# Designing a nanobody against a head-tail adaptor protein

Our target is a head-tail adaptor protein from Acidobacteriota, or possibly one domain of it.

Target sequence: MSEAKRKEREAEAEETRTIAGRRFRRQGGGAWVDTAYQPAQATVNVRRGSEQFRALVADTPELRSIANAFSGEVIVVWQGRAYRIR

Starting nanobody, numbered sequentially along the chain: QVQLQESGGGLVQAGGSLRLSCAASGSNISDYNMGWYRQAPGKLRELVAAIFTDGNLEYADSVKGRFTISRDNAKNTVYLQMNSLKAEDTAVYYCNALKFRGANAGRYWGQGTQVTVSS

Computed backbone of the complex, before any changes:
Amino acid sequence: MSEAKRKEREAEAEETRTIAGRRFRRQGGGAWVDTAYQPAQATVNVRRGSEQFRALVADTPELRSIANAFSGEVIVVWQGRAYRIR
Amino acid sequence: QVQLQESGGGLVQAGGSLRLSCAASGSNISDYNMGWYRQAPGKLRELVAAIFTDGNLEYADSVKGRFTISRDNAKNTVYLQMNSLKAEDTAVYYCNALKFRGANAGRYWGQGTQVTVSS
């Protein structure tokens, strides 16, 4: 295995996180994306601090933890829906 | 399948304390996000506290500083220590386990235990 390929694998491994049982990979633009996300899947956009955000996380502790763990954009798949939290 | 059995509920005076237990069987709770929810008559079920597989915790604002969730993986049991109890804490308390992948993935609920806080 070449040096470049080994470093690529190490960089990829360093760019993943598991929060509240969900696994996320960092994208090139700095967003964190749930590894279950399918790129063609439509997202529901939710702004931190909004009423929609408060309603979303009120009884979903995993989403609250995930939104708090990342400072920027995160895409999370929850019960078949993809949420883009920004 | 995962089975959850709550215990420790009862009648307690306001200002008092109770400790709820949730004994699990069928899987190791270390693989699950564990939580306590409650439901009062005529109200929707609401989150009380959660402890995740990564060790992070979440609490409802109404119980912060008064309730503490913990887990003992060796006993396969999750606890809710409830201090400074108030009348509005009166509810049936349910244990919940959630895992996304692998054997016994899914969401599981216990039968509930009644907590009644008298003034």

Every structure and outcome here is computed rather than measured, so each statement about binding is a prediction drawn from a modeled interface.

## CDR3 and its neighbors in CDR2

We begin with D54Y/F100W. The binder's Asp54, in CDR2, hydrogen-bonds to the backbone of target Ala20, while its Phe100, in CDR3, rests against target Gly21, Arg22 and Trp78. Predicted affinity decreases sharply, and we keep the starting design. The model cannot place this variant reliably. Both side chains grow, so crowding is plausible, but we cannot blame either alone.

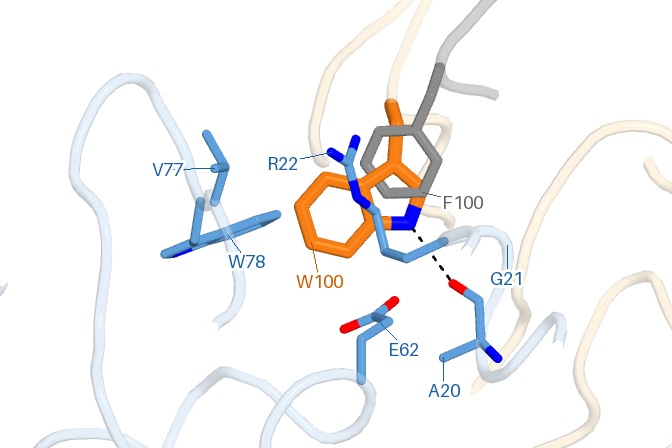
F100W near target Gly21, Arg22 and Trp78, with the old side chain in gray, the new one in orange and target residues in blue. In every panel, a dashed line is a polar contact in that particular model; the text counts only contacts that most of the models share.

Next comes A103P/G106D, at two CDR3 positions with no lasting hold on the target. The pair is expected to enhance affinity, and we carry both mutations forward. Pro103 forms a backbone hydrogen bond with target Gly80, while Asp106 makes no consistent contact. The binder's Gly102 backbone also bonds to target Arg22, and its Asn33 settles against target Glu62. Proline restricts backbone motion, as does replacing glycine, so either mutation may help shape the loop.

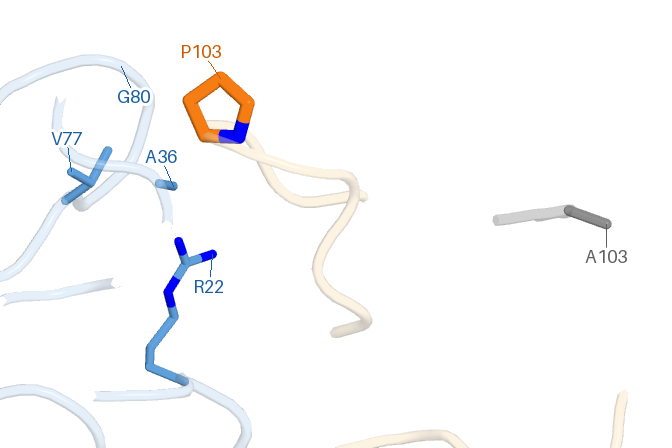
A103P near target Arg22, Val77 and Gly80, with the earlier binder laid onto the new pose.

In the same loop we try A105H, where alanine has no regular partner on the target. Predicted affinity increases, making this the best design so far. His105 lies against target Trp78 and Gln79, and its ring probably covers surface that a methyl group cannot reach. The gain comes even though the binder's Glu58 and Asp61 lose their salt bridges to target Arg64.

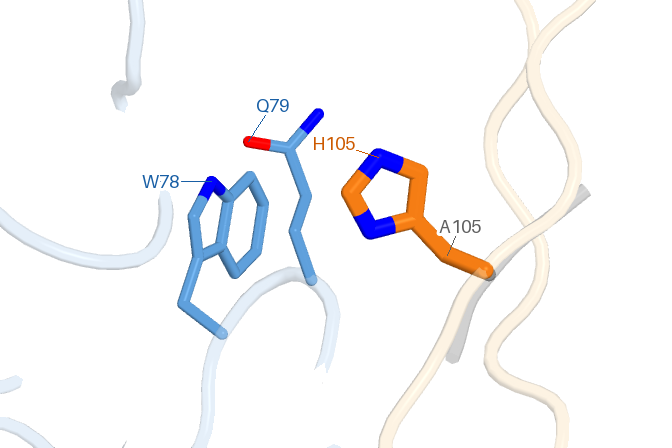
A105H beside target Trp78 and Gln79.

Now consider E58S in CDR2, where the binder's glutamate lies along target Pro61, Arg64 and Ser65. This mutation is expected to reduce affinity, so Glu58 stays. Serine only grazes Pro61, and a new backbone bond between binder Pro103 and target Gln79 does not compensate. With the salt bridge already gone, the likely cost is the length needed to reach along the target's helix.

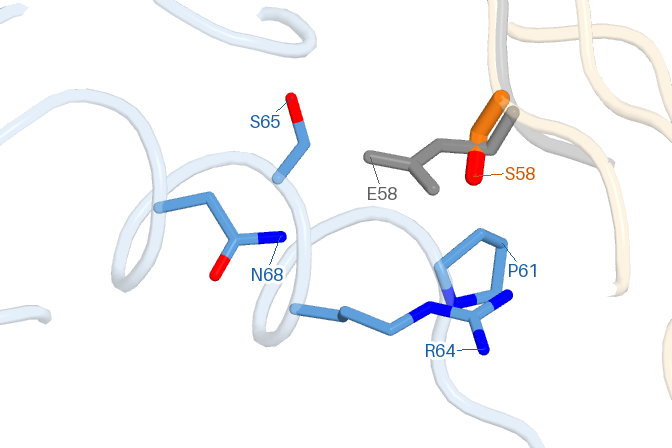
E58S with target Pro61, Arg64 and Ser65.

## Around the target's Ala20, Glu62 and Trp78

F52Y/D54A changes CDR2 in two places. The binder's Phe52 sits against target Ala20, Pro61, Glu62 and Ser65, while Asp54 now just brushes target Thr18 and Ala20. Predicted affinity decreases greatly, and we drop both mutations. No dependable binding arrangement emerges. Tyrosine's hydroxyl may be hard to accommodate, though the loss of Asp54 could also matter.

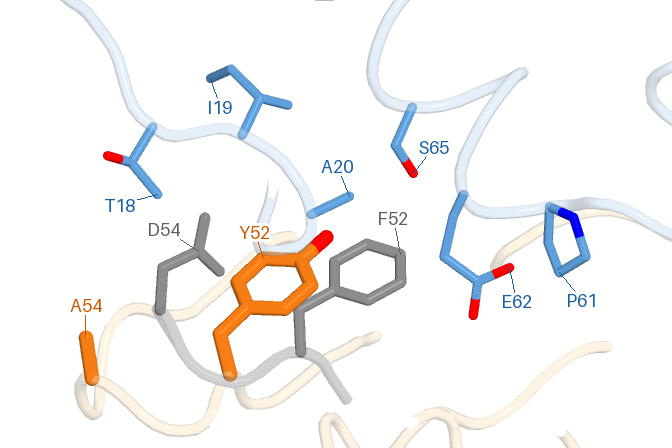
F52Y/D54A with target Thr18, Ala20, Pro61, Glu62 and Ser65.

With F100D, we replace the binder ring that touches target Gly21, Arg22 and Trp78 with a short acid. The design is expected to reduce affinity substantially, and Phe100 remains. Asp100 does form a salt bridge with Arg22, and binder Arg107 gains one with target Glu62. But the contacts with Gly21 and Trp78 disappear, as does binder Asn104's bond to target Gly80. Charge pairing seems a poor substitute for the ring's broad surface.

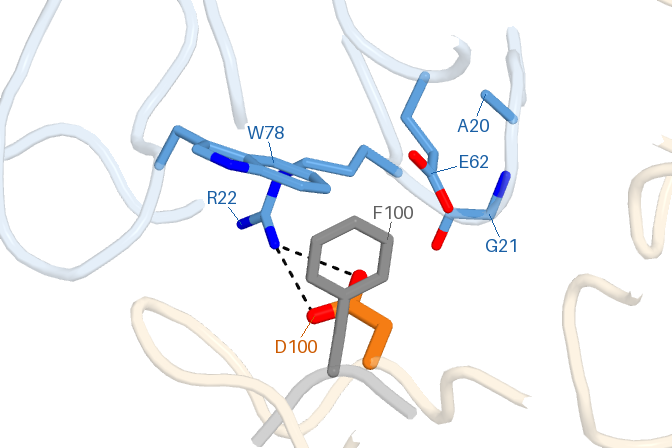
F100D with target Gly21, Arg22 and Trp78.

In CDR1 we try N33F. The binder's asparagine hydrogen-bonds to the backbone of target Ala20 and to Glu62, against which it also rests. Here predicted affinity decreases steeply, so we retain Asn33. The variant's placement is uncertain. Phenylalanine is bulkier and cannot make those bonds, which suggests this spot needs a small polar group of the right geometry.

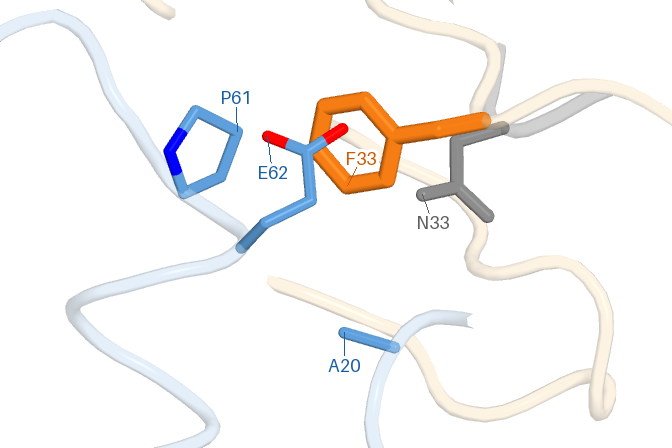
N33F near target Ala20, Pro61 and Glu62, with the variant laid onto the earlier pose.

Back in CDR3, L98N/G102D alters Leu98, which leans on target Trp78, and Gly102, whose backbone bonds to target Arg22. Together they are expected to reduce affinity severely, and neither is kept. The model finds no convincing complex. Asparagine gives up hydrophobic surface, and aspartate may restrict a backbone shape that glycine allows, but their effects cannot be separated.

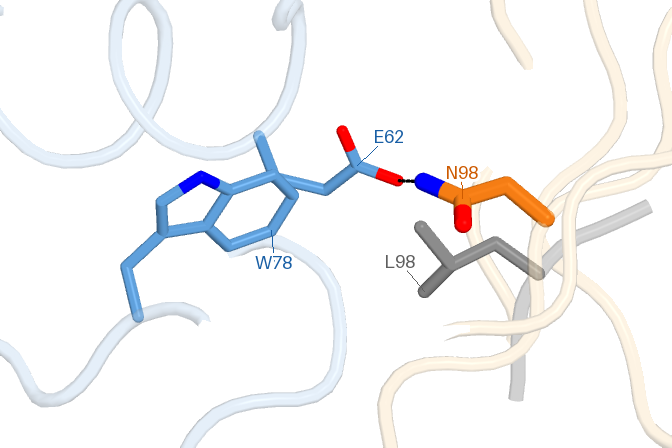
L98N with target Glu62 and Trp78.

L98Y changes only the binder leucine that meets target Trp78. Predicted affinity decreases by a wide margin, and leucine stays. Without a trustworthy pose, we have no new contacts to inspect. An aromatic ring can pair well with tryptophan, but this site may suit a more compact, wholly nonpolar side chain.

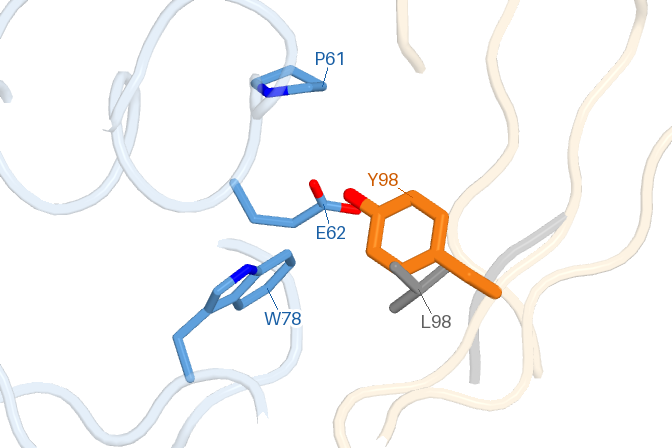
L98Y near target Pro61, Glu62 and Trp78, with the variant laid onto the earlier pose.

F52V takes us back to the binder ring lodged among target Ala20, Pro61, Glu62 and Ser65. We see a large decrease in predicted affinity and keep Phe52. The nanobody shifts, leaving valine in glancing contact with target Thr18 and Gly21. Binder Tyr37 picks up target Pro61 and Glu62, but binder Asn33 loses its hydrogen bonds and Leu47 leaves Pro61. The phenyl ring probably helps set the orientation of the whole interface.

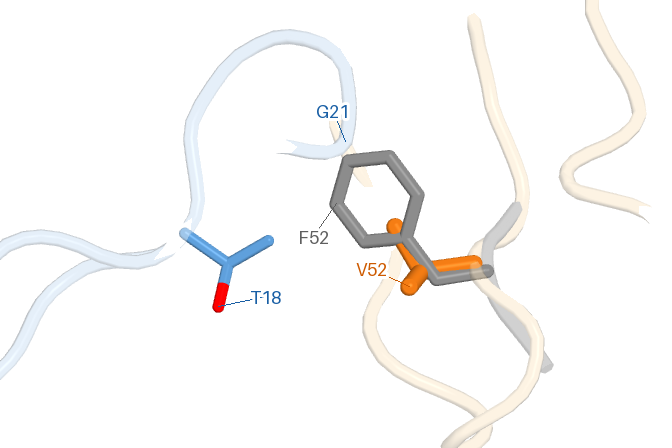
F52V near target Thr18 and Gly21, with the earlier binder laid onto the new pose.

## CDR3 beside the target's Gln79 and Gly80

N104L replaces a binder asparagine that hydrogen-bonds to the backbone of target Gly80. This design is expected to enhance affinity and becomes the best design so far. Leu104 nestles against target Gln79. That glutamine also gains hydrogen bonds with the backbone of binder Pro103 and with both the backbone and side chain of His105. Leucine may seat the loop so that its neighbors more than repay the lost bond.

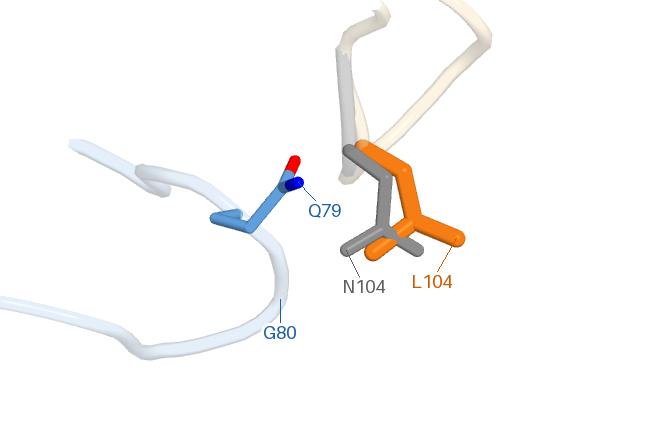
N104L beside target Gln79 and Gly80.

## The flanks of CDR3, with CDR1 and CDR2

L98E puts a charge at the binder position touching target Trp78. Predicted affinity decreases drastically, so we stay with leucine. The complex is too uncertain to interpret. Glutamate again departs from a compact nonpolar side chain, and it might also repel the target's nearby Glu62.

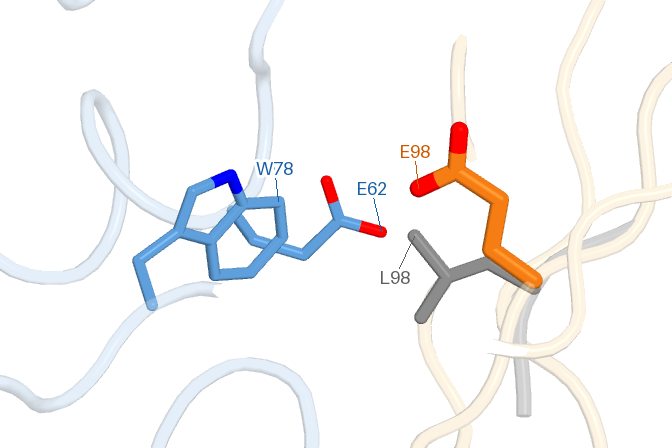
L98E near target Glu62 and Trp78, with the variant laid onto the earlier pose.

One position along is K99I, at a binder lysine with no persistent target contact. Predicted affinity is essentially unchanged, and Lys99 is retained. Isoleucine finds no partner either, which probably explains why this position tolerates the swap while its neighbors are so sensitive.

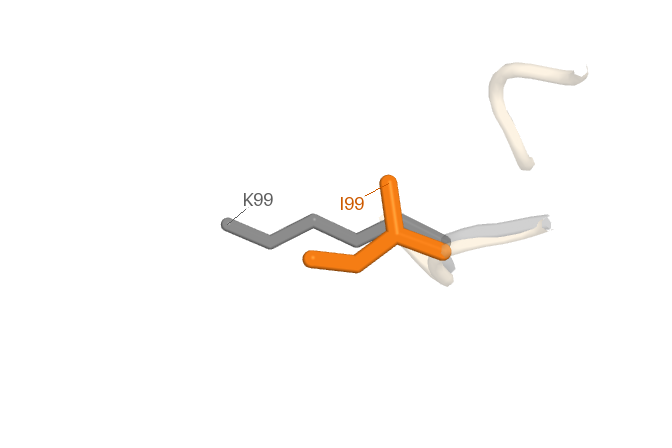
K99I, with no target residue close enough to draw.

N33T/F52P changes the binder asparagine bonded to target Ala20 and Glu62, along with the ring that meets those residues plus Pro61 and Ser65. The combination is expected to reduce affinity greatly, and we set it aside. The model settles on no clear arrangement. Threonine may fall short of asparagine's partners, while proline removes the aromatic surface and may distort CDR2. Either could be responsible.

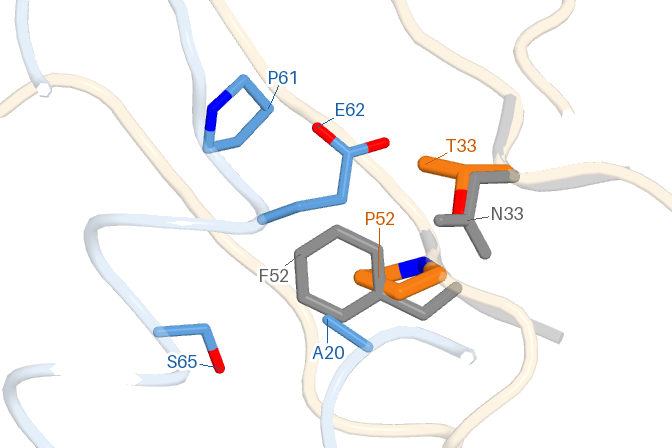
N33T/F52P near target Ala20, Pro61, Glu62 and Ser65, with the variant laid onto the earlier pose.

In G102L/R107E, the binder's Gly102 has its backbone bond to target Arg22, and Arg107 lightly touches target Glu62 and Trp78. Predicted affinity decreases sharply, and both mutations are discarded. There is no reliable structure to examine. A side chain at position 102 could disturb the loop, or the new acid could repel Glu62. Since Gly102 is never changed alone, its importance remains unsettled.

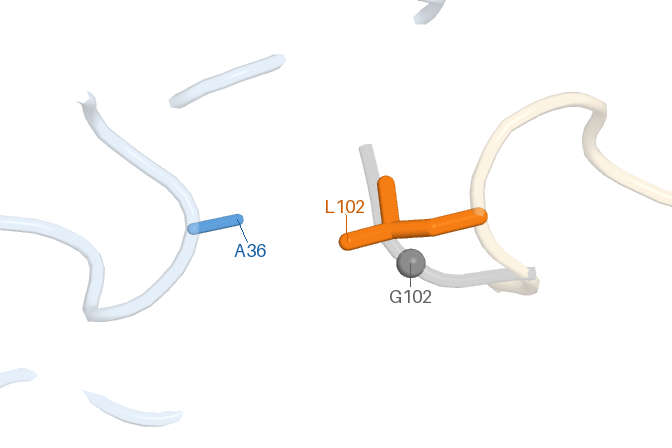
G102L near target Ala36, with the variant laid onto the earlier pose.

L98H offers an imidazole ring in place of the binder leucine against target Trp78. It is expected to reduce affinity substantially, so Leu98 stays. His98 still touches Trp78 and both contacts and hydrogen-bonds to target Glu62, which binder Phe100 now reaches too. However, binder Glu58 leaves target Pro61, and the backbone bonds from binder Tyr59 to target Arg64 and binder Pro103 to target Gln79 are lost. Leucine's size and nonpolar character appear to suit the wider interface better.

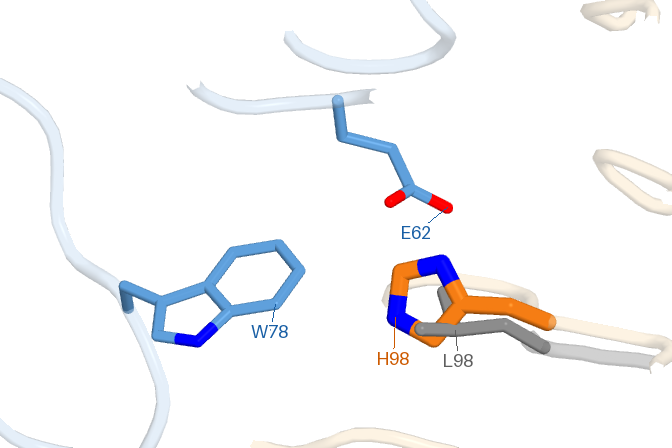
L98H with target Glu62 and Trp78.

## What this target wants from a binder

The best design overall carries A103P/N104L/A105H/G106D. Its predicted affinity is far higher than that of the starting nanobody, and its interface is modeled with confidence.

Final sequence: QVQLQESGGGLVQAGGSLRLSCAASGSNISDYNMGWYRQAPGKLRELVAAIFTDGNLEYADSVKGRFTISRDNAKNTVYLQMNSLKAEDTAVYYCNALKFRGPLHDRYWGQGTQVTVSS

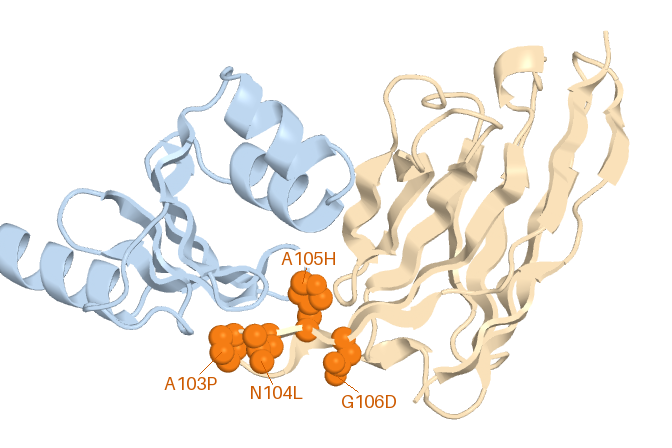
The whole final complex, with the target in pale blue, the binder in pale orange and side chains that differ from the start as orange spheres.

Around the target's Ala20 and its helix at Pro61 to Ser65, the predictions favor a binder with a hydrogen-bonding asparagine at 33, a phenyl ring at 52 and glutamate's reach at 58. Binder Tyr37, Leu47, Ala50 and Tyr59 add support against target Asp59, Pro61 and Arg64.

Around the target's Arg22 and Trp78, they favor compact, nonpolar leucine at binder position 98 and phenylalanine at 100, with Gly102 best left in place. Along the target's Trp78 to Gly80, they favor Pro103, Leu104 and His105, which combine close packing with hydrogen bonds. Binder Asp106 accompanies Pro103 without a demonstrated role of its own, and position 99 tolerates isoleucine.

The predictions argue against shrinking the binder's side chains at 52 or 58, putting a bulky ring at 33, or placing polar or aromatic residues at 98. Above all, they discourage trading well-fitted hydrophobic surface at 98 or 100 for a new hydrogen bond or salt bridge.